The site on this bacterial SMI1/KNR4 family protein posed a problem of mixed chemistry. Its helices set glutamates and arginines among proline, leucine and tyrosine side chains, so an antibody had to cover nonpolar surface without stranding charges away from water. Every structure and binding outcome below was computed, not measured.

Target: MTGDQLTLPAPLREAHDGGFDYDGGDGIDFEPYDAFLTLAETAEWWQAWSGNPSMDGVDFRIFGQDGTGGLAACWLVRPGEPIERQPVVFLGSEGEMSVVARDLAAYLWLLADGFGPMEATMWPQHEHRPRPDARRTTIAERYAPQARQTAPEVIEAARAEFPDFEPFIESLCH

Starting antibody Fv: VH: QVQLVQSGAEVKKPGASVKVSCKASGYTFTDYVIHWVRQAPGQGLEWMGYIYPGDGKTKYNEKFRGKATMTSDTSASTAYMELSSLRSDDTAVYYCARNNGFELEFAYWGQGTTVTVSS VL: DIVMTQSPSTLSASVGDRVTITCKASQDIEEHLAWYQQKPGKAPKLLISDRTNLESGVPSRFSGSGSGTEFTLTISSLQPDDFATYFCQQQFDTVYTFGQGTKLEIK

Structure prediction before any mutation:
Amino acid sequence: MTGDQLTLPAPLREAHDGGFDYDGGDGIDFEPYDAFLTLAETAEWWQAWSGNPSMDGVDFRIFGQDGTGGLAACWLVRPGEPIERQPVVFLGSEGEMSVVARDLAAYLWLLADGFGPMEATMWPQHEHRPRPDARRTTIAERYAPQARQTAPEVIEAARAEFPDFEPFIESLCH
Amino acid sequence: QVQLVQSGAEVKKPGASVKVSCKASGYTFTDYVIHWVRQAPGQGLEWMGYIYPGDGKTKYNEKFRGKATMTSDTSASTAYMELSSLRSDDTAVYYCARNNGFELEFAYWGQGTTVTVSS
Amino acid sequence: DIVMTQSPSTLSASVGDRVTITCKASQDIEEHLAWYQQKPGKAPKLLISDRTNLESGVPSRFSGSGSGTEFTLTISSLQPDDFATYFCQQQFDTVYTFGQGTKLEIK
């Protein structure tokens, strides 16, 4: 049953459905996958990105990429918690990185406010303005009414909760 | 082991009010919304609204706005639904229910509270 | 509000029969449909989520299908425990609505 182990949570799949429009930089640059990467694919990506041949990437569940090949993943940092309660991170092709949402509920509201993983990672240094998406707002309200917040609030809360993310990732690199 | 245990049956006169309780156990009460559903005799199910005990936020089905008031007591892990200005057509069984994480469907139900409004 | 219409309202069948209950939505609700079973004097019990996913402990003779505006619940070989009332519910909109119910009676 390998497919069930790689199956995306329904809220994540629904929020990604229909894809994203880059809109000349005013939209979202994100290409979601239909399933999490396999363990072998995850290890290959991490080894290439980090330069560390012993990295297996087992603490990450990769679910999509931006146009440059930066990857978004759930970071399995909370022991024993289901994947929906794990933070979402972005690892950019040129080494930019961030925790973009503290959990899946927050990630739904991030997308609803017009920010994808890359846009959240570059905020506030790159100008990107909140842009409510009616369909994704309905999805976020359906699954996570308790977590309603703006994209800046999502990003700030995630960074505040995980201040050691970047040093941790850098410690894994060669 | 999620359980929702509701208060007992109520008989009321028209114009009175009633407050139904729903005591939750087996999970962190403030992490999930509690829904209220009514079933009039011989009829189907109607969603009335929800309360999020974590912050007290509510959403009502417009049909029940002004009729129903949903509250909670986090120290008692108990949700409440109060019906005001009772009429005979408020006679029904009232259920509390909870979804299961991001599963939207009502996986857990209270046993129901029968409210009878008669003169 | 999204109106959910079930058919038939009452269905008489014998043990071993295959039965099908239909639920129509007034608009496209994608896959966001649940099925519940209710026995007299009891709370509803969730059978199927997202139109096809059986809940834990639900027998495999129950199945759901459909999408968009038309959905079915099928019981492949009726058992005595299956005589009950069945409800569909949409969860596409943030104002949830149920079908009016289908009572499944022993013939």
């Amino acid at each position: 049953m390998t497919g069930d182990q790689l199956t995306l949570p329904a809220p994540l799949r629904e929020a990604h459905d229909g894809g994203f429009d880059y809109d000349g930089g005013d939209g979202i640059d994100f290409e979601p996958y239909d399933a999490f990467l396999t363990l072998a694919e995850t290890a290959e990506w991490w080894q290439a990105w980090s330069g560390n041949p012993s990295m297996d990437g087992v603490d990450f569940r990769i679910f999509g990429q931006d146009g440059t090949g930066g990857l978004a993943a759930c970071w399995l940092v909370r022991p024993g918690e289901p994947i929906e309660r794990q933070p979402v991170v972005f690892l950019g092709s040129e080494g930019e990185m961030s925790v973009v949402a503290r959990d899946l509920a927050a990630y739904l509201w991030l997308l609803a406010d017009g920010f994808g993983p890359m846009e959240a990672t570059m905020w506030p240094q790159h100008e990107h303005r909140p842009r409510p998406d009616a369909r994704r707002t309905t999805i976020a309200e359906r699954y996570a009414p308790q977590a309603r917040q703006t994209a800046p609030e999502v990003i700030e809360a995630a960074r505040a909760e995980f201040p050691d993310f970047e040093p941790f990732i850098e410690s894994l690199c060669h | 082991q999620v359980q929702l245990v509701q208060s007992g049956a109520e008989v009321k006169k028209p114009g009175a009010s009633v407050k139904v309780s729903c005591k939750a156990s087996g999970y962190t009460f403030t992490d999930y919304v509690i829904h209220w559903v009514r079933q009039a005799p011989g009829q189907g199910l109607e969603w009335m609204g929800y309360i999020y005990p974590g912050d007290g936020k509510t959403k009502y089905n417009e049909k029940f706005r002004g009729k129903a008031t949903m509250t909670s007591d986090t120290s008692a892990s108990t949700a409440y639904m109060e019906l005001s200005s009772l009429r005979s057509d408020d006679t029904a069984v009232y259920y509390c229910a909870r979804n299961n994480g991001f599963e939207l469907e009502f996986a857990y139900w209270g046993q129901g509270t029968t409210v009878t409004v008669s003169s | 509000d999204i109106v959910m219409t079930q058919s038939p309202s009452t269905l008489s069948a014998s043990v071993g029969d295959r039965v099908t209950i239909t639920c129509k939505a007034s608009q496209d609700i994608e896959e966001h449909l649940a099925w519940y079973q209710q026995k007299p004097g009891k709370a509803p019990k969730l059978l199927i989520s997202d139109r096809t996913n059986l809940e834990s402990g639900v027998p495999s003779r129950f199945s759901g299908s459909g999408s968009g505006t038309e959905f079915t619940l099928t019981i492949s070989s009726l058992q005595p425990d299956d005589f009950a009332t069945y409800f569909c519910q949409q969860q596409f909109d943030t104002v949830y609505t149920f079908g009016q119910g289908t009572k499944l009676e022993i013939k």

Numbering is sequential along each chain. At the start, heavy-chain Phe102 and Leu104 in CDR-H3 lay against the target's helices, while heavy-chain Tyr50 and Tyr52 in CDR-H2 met a target loop at Pro145 and Gln146. The light chain faced charged residues. Each trial was compared with the parent, meaning the best design up to that point.

## Trial 1: Heavy-chain Leu104

Phenylalanine in place of heavy-chain Leu104 gave a predicted loss. The leucine had rested against target Arg142 and Tyr143, whereas the mutant could not be placed reliably. A broad, rigid ring may have fitted that space less well.

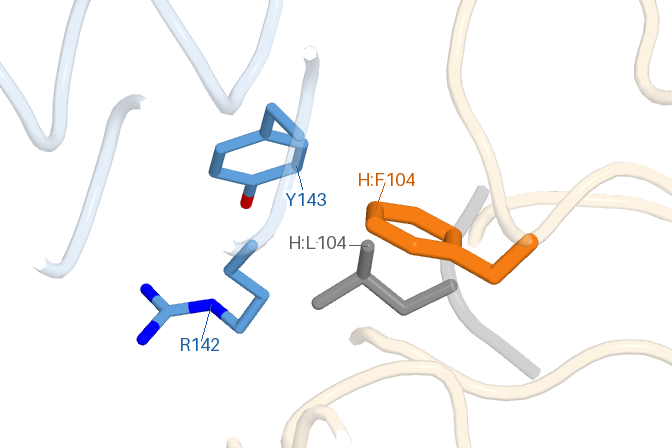
Phenylalanine (orange, new) in place of heavy-chain Leu104 (gray, old), with target Arg142 and Tyr143 in blue. The close-ups each come from a single predicted structure, whose polar contacts are dashed; some don't hold up in repeat predictions, and the text doesn't count them.

## Trial 2: Heavy-chain Lys57

With aspartate in place of heavy-chain Lys57, the antibody was expected to be a weaker binder. The lysine had sat near the likewise positive target Arg148, so reversing its charge might have helped. The modelled complex was too uncertain to show why it did not.

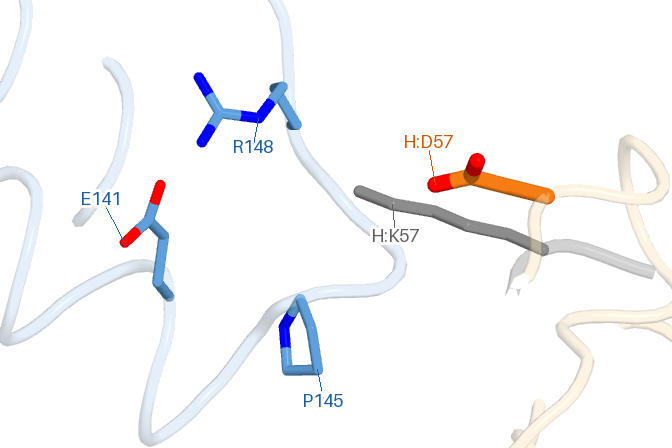
Aspartate in place of heavy-chain Lys57, with target Glu141, Pro145 and Arg148.

## Trial 3: Heavy-chain Phe102, light-chain Asp50 and Thr94

This trial combined tryptophan in place of heavy-chain Phe102, methionine in place of light-chain Asp50 and isoleucine in place of light-chain Thr94, for a predicted loss. Phe102 had nestled among target Pro11, Glu84, Leu104, Ala105 and Tyr143. Thr94 had touched target Glu141, and Asp50 had no consistent partner. No dependable binding geometry emerged. Tryptophan may have been too bulky, but no mutation could be blamed individually.

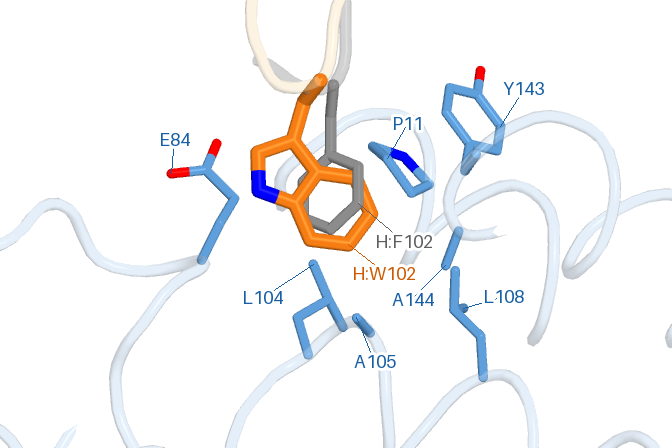
Tryptophan in place of heavy-chain Phe102, with target residues including Pro11, Leu104 and Tyr143.

## Trial 4: Light-chain His32

A predicted loss followed from phenylalanine in place of light-chain His32. The histidine had hydrogen-bonded to target Glu14. Phenylalanine lacks the ring nitrogens for that bond, a plausible cause, although the mutant's contacts were unresolved.

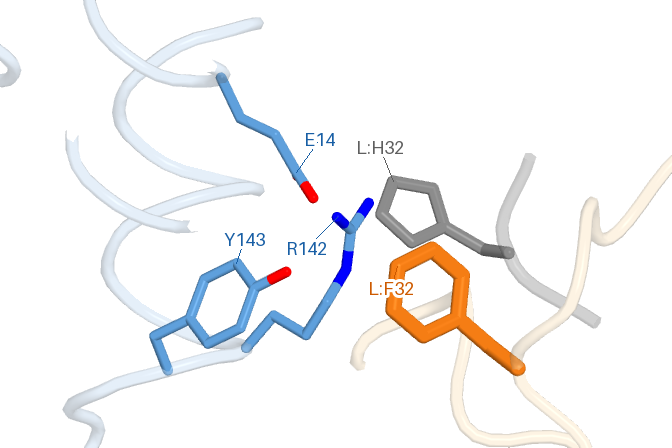
Phenylalanine in place of light-chain His32, with target Glu14, Arg142 and Tyr143.

## Trial 5: Heavy-chain Lys57

Alanine in place of heavy-chain Lys57 was expected to make a weaker binder. It removed the positive charge near target Arg148 but yielded no trustworthy arrangement of the complex. Together with the aspartate result, this suggested that relieving repulsion with a short side chain was not enough. The starting design remained the parent.

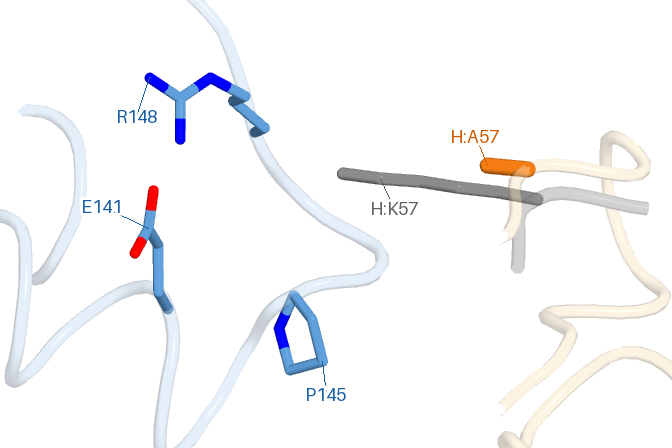
Alanine in place of heavy-chain Lys57, with target Glu141, Pro145 and Arg148.

## Trial 6: Heavy-chain Val33

Proline in place of heavy-chain Val33, in CDR-H1, produced a predicted gain. The valine had only grazed target Pro145, and the proline made no lasting contact itself. Elsewhere, heavy-chain Asp31 gained a salt bridge to target Arg85, and light-chain Phe92 settled against target Arg142. Proline restricts the backbone, so it may have acted indirectly by adjusting how the loops met the target. This variant became the parent.

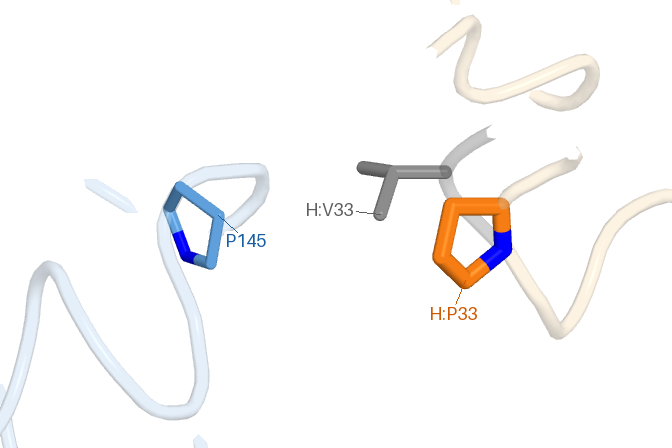
Proline in place of heavy-chain Val33, with target Pro145.

## Trial 7: Light-chain Phe92

Leucine in place of light-chain Phe92 caused a large predicted loss. This CDR-L3 residue had both leaned on target Arg142 and made a backbone hydrogen bond to it. The mutant's placement was uncertain, but a flat aromatic face probably suited arginine better than a branched aliphatic group did.

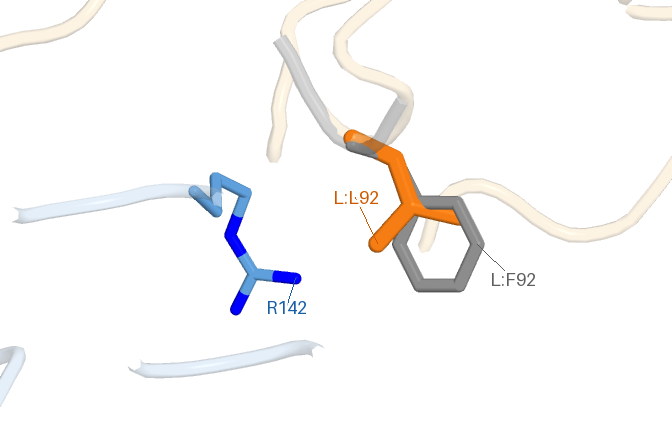
Leucine in place of light-chain Phe92, with target Arg142.

## Trial 8: Heavy-chain Pro33, Asp55 and Ala107

The heavy chain received leucine in place of Pro33, asparagine in place of Asp55 and histidine in place of Ala107, and the result was expected to be a stronger binder. Leu33 brushed target Pro145 and Gln146, which the proline had not. Position 55 stayed in marginal contact with target Gln146, and position 107 had no regular partner before or after. These small differences did not explain the gain or single out a mutation. All three were carried forward.

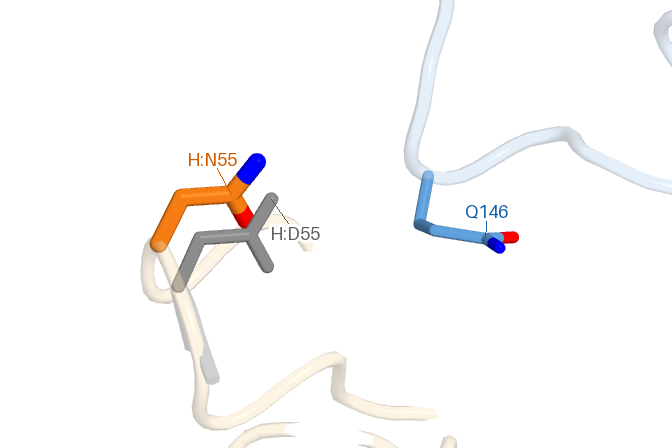
Asparagine in place of heavy-chain Asp55, with target Gln146.

## Trial 9: Heavy-chain Tyr52 and Phe102, light-chain Phe92

Valine in place of heavy-chain Tyr52, histidine in place of heavy-chain Phe102 and glutamine in place of light-chain Phe92 together brought a large predicted loss. The original rings had covered target Gln146, the patch around target Tyr143, and target Arg142, respectively. The mutant had no well-defined position on the target. Giving up so much aromatic surface was probably costly, though the individual effects could not be separated.

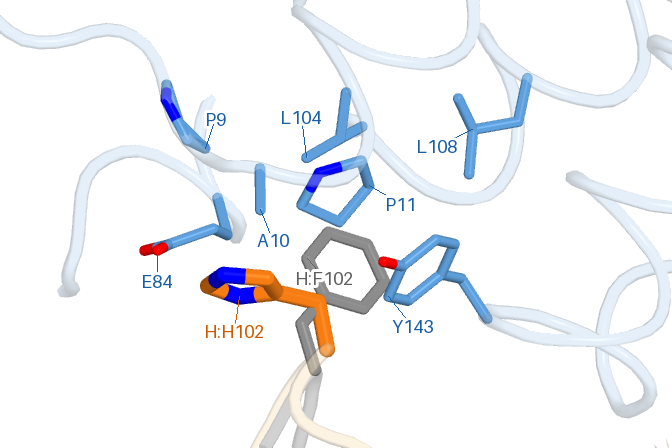
Histidine in place of heavy-chain Phe102, with target residues including Pro11, Glu84 and Tyr143.

## Trial 10: Light-chain Thr94

With lysine in place of light-chain Thr94, the design was expected to be a much weaker binder. Threonine had sat against target Glu141. Lysine could in principle have paired with that glutamate, but no reliable complex was predicted. Its length, or repulsion from neighbouring target Arg142, may have outweighed any attraction.

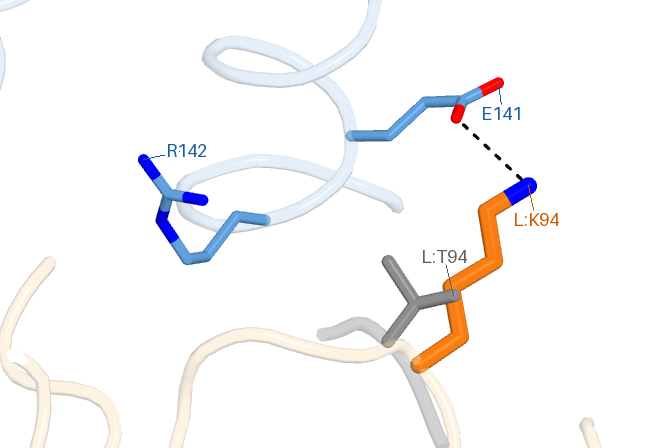
Lysine in place of light-chain Thr94, with target Glu141 and Arg142.

## Trial 11: Heavy-chain Lys57

A predicted gain came from leucine in place of heavy-chain Lys57. In this parent the lysine had no persistent contact, whereas leucine lay against target Pro145 and Gln146. It apparently supplied nonpolar reach that alanine and aspartate lacked, although those had been tried in an earlier parent. Leu57 was kept.

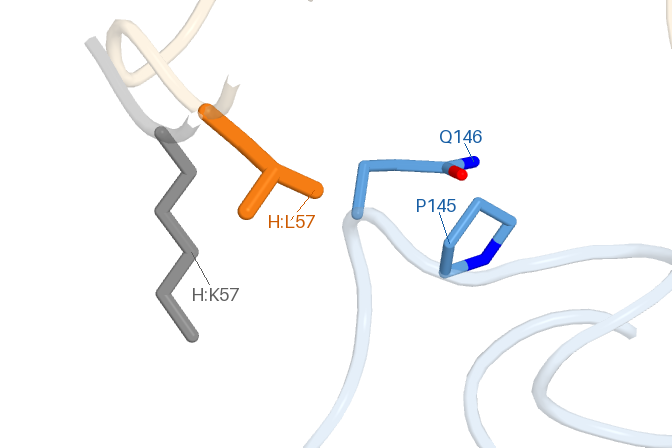
Leucine in place of heavy-chain Lys57, with target Pro145 and Gln146.

## Trial 12: Heavy-chain Phe102

Asparagine in place of heavy-chain Phe102 led to a large predicted loss. The ring's packing against target Pro11, Glu84, Leu104, Ala105 and Tyr143 gave way to a hydrogen bond with the backbone of that tyrosine. Heavy-chain Asn55 also lost the hydrogen bond it made in the parent to the backbone of target Gln146. A small polar amide seemed a poor substitute for a ring covering this mostly hydrophobic patch.

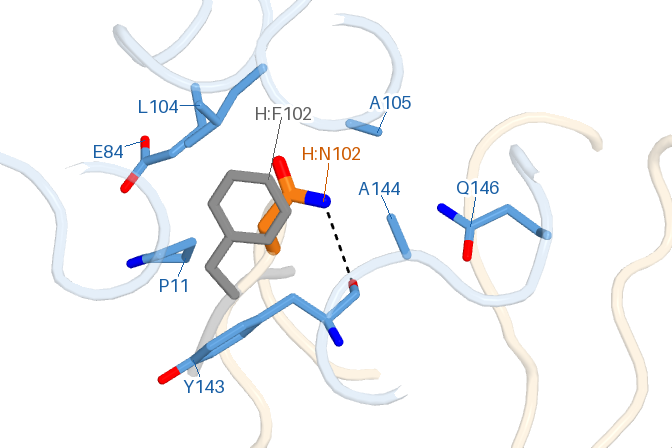
Asparagine in place of heavy-chain Phe102, with target residues including Pro11, Tyr143 and Gln146.

## Trial 13: Light-chain Thr94

Valine in place of light-chain Thr94 left predicted binding essentially unchanged. Valine did not maintain the contact with target Glu141, but light-chain His32 gained packing against target Arg142, perhaps compensating. Since valine and threonine are nearly the same shape, compactness appeared to matter more than the hydroxyl. The parent retained threonine.

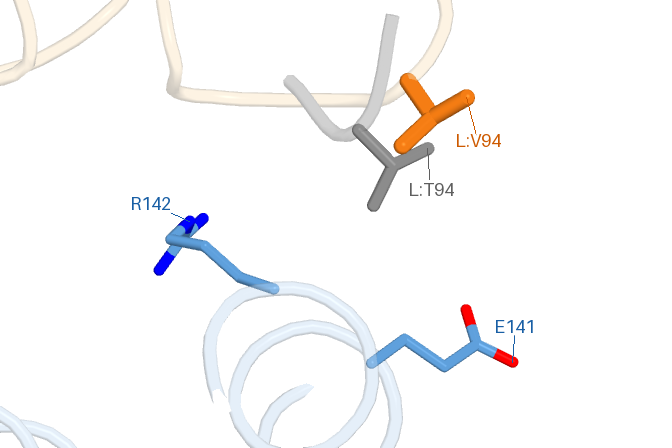
Valine in place of light-chain Thr94, with target Glu141 and Arg142.

## Trial 14: Heavy-chain Tyr52

The variant with serine in place of heavy-chain Tyr52 was expected to be a far weaker binder. Serine still touched target Gln146, and packing even appeared between heavy-chain Leu33 and target Pro145, and between heavy-chain Phe102 and target Leu108. However, light-chain His32 lost its hydrogen bond to target Glu14. The tyrosine's bulk may have helped hold the antibody at an angle that suited both chains.

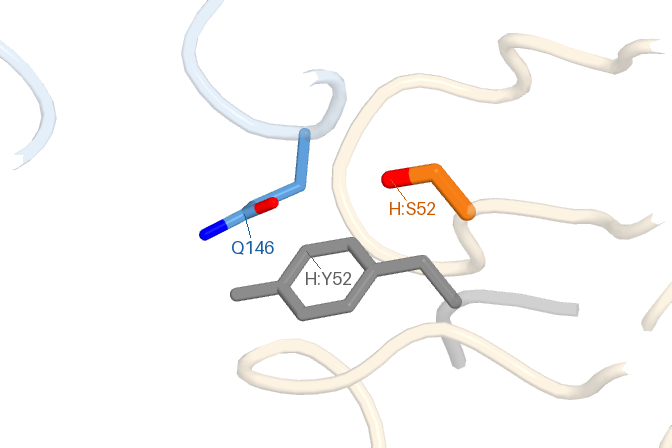
Serine in place of heavy-chain Tyr52, with target Gln146.

## Trial 15: Heavy-chain Leu104

Phenylalanine in place of heavy-chain Leu104, tried on the current parent, gave a large predicted loss. Like leucine, the ring contacted target Arg142 and Tyr143. Yet heavy-chain Tyr50 came away from target Pro145, light-chain Thr94 left target Glu141, and light-chain His32 lost its bond to target Glu14. The larger side chain probably kept its own contacts by displacing the surrounding interface.

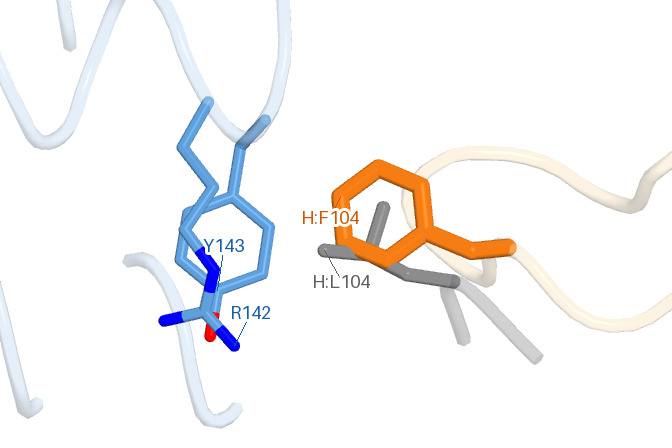
Phenylalanine in place of heavy-chain Leu104, with target Arg142 and Tyr143.

## The resulting design

The best design came from trial 11 and was expected to be a much stronger binder than the start. Its heavy chain carried leucine in place of Val33, asparagine in place of Asp55, leucine in place of Lys57 and histidine in place of Ala107. Its light chain was unchanged.

Final sequence: VH: QVQLVQSGAEVKKPGASVKVSCKASGYTFTDYLIHWVRQAPGQGLEWMGYIYPGNGLTKYNEKFRGKATMTSDTSASTAYMELSSLRSDDTAVYYCARNNGFELEFHYWGQGTTVTVSS VL: DIVMTQSPSTLSASVGDRVTITCKASQDIEEHLAWYQQKPGKAPKLLISDRTNLESGVPSRFSGSGSGTEFTLTISSLQPDDFATYFCQQQFDTVYTFGQGTKLEIK

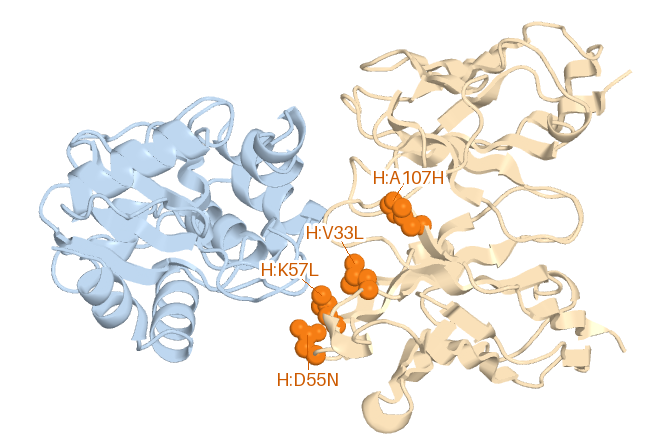
The final complex, with the target pale blue, the antibody pale orange and side chains that differ from the start as orange spheres.

## What the predictions favored

Against the target's helices, the predictions favored hydrophobic groups of closely matched size: heavy-chain Phe102 on the patch around target Pro11 and Tyr143, and heavy-chain Leu104 against target Arg142 and Tyr143. At the target's Pro145 and Gln146 loop, they favored aromatic heavy-chain Tyr52 and aliphatic Leu57, accompanied by packing from heavy-chain Tyr50 and a hydrogen bond from heavy-chain Asn55.

Along the charged surface, the preferred light chain offered hydrogen-bonding His32 to target Glu14, aromatic Phe92 to target Arg142, and a compact threonine or valine at position 94. Heavy-chain Asp31 added a salt bridge to target Arg85, though it was never varied.

The changes to avoid, on these predictions, were shrinking the contacting aromatics, enlarging heavy-chain Leu104, putting short side chains at heavy-chain position 57 and making light-chain His32 nonpolar. Charge matching alone was a poor guide, since both aspartate near target Arg148 and lysine near target Glu141 gave predicted losses.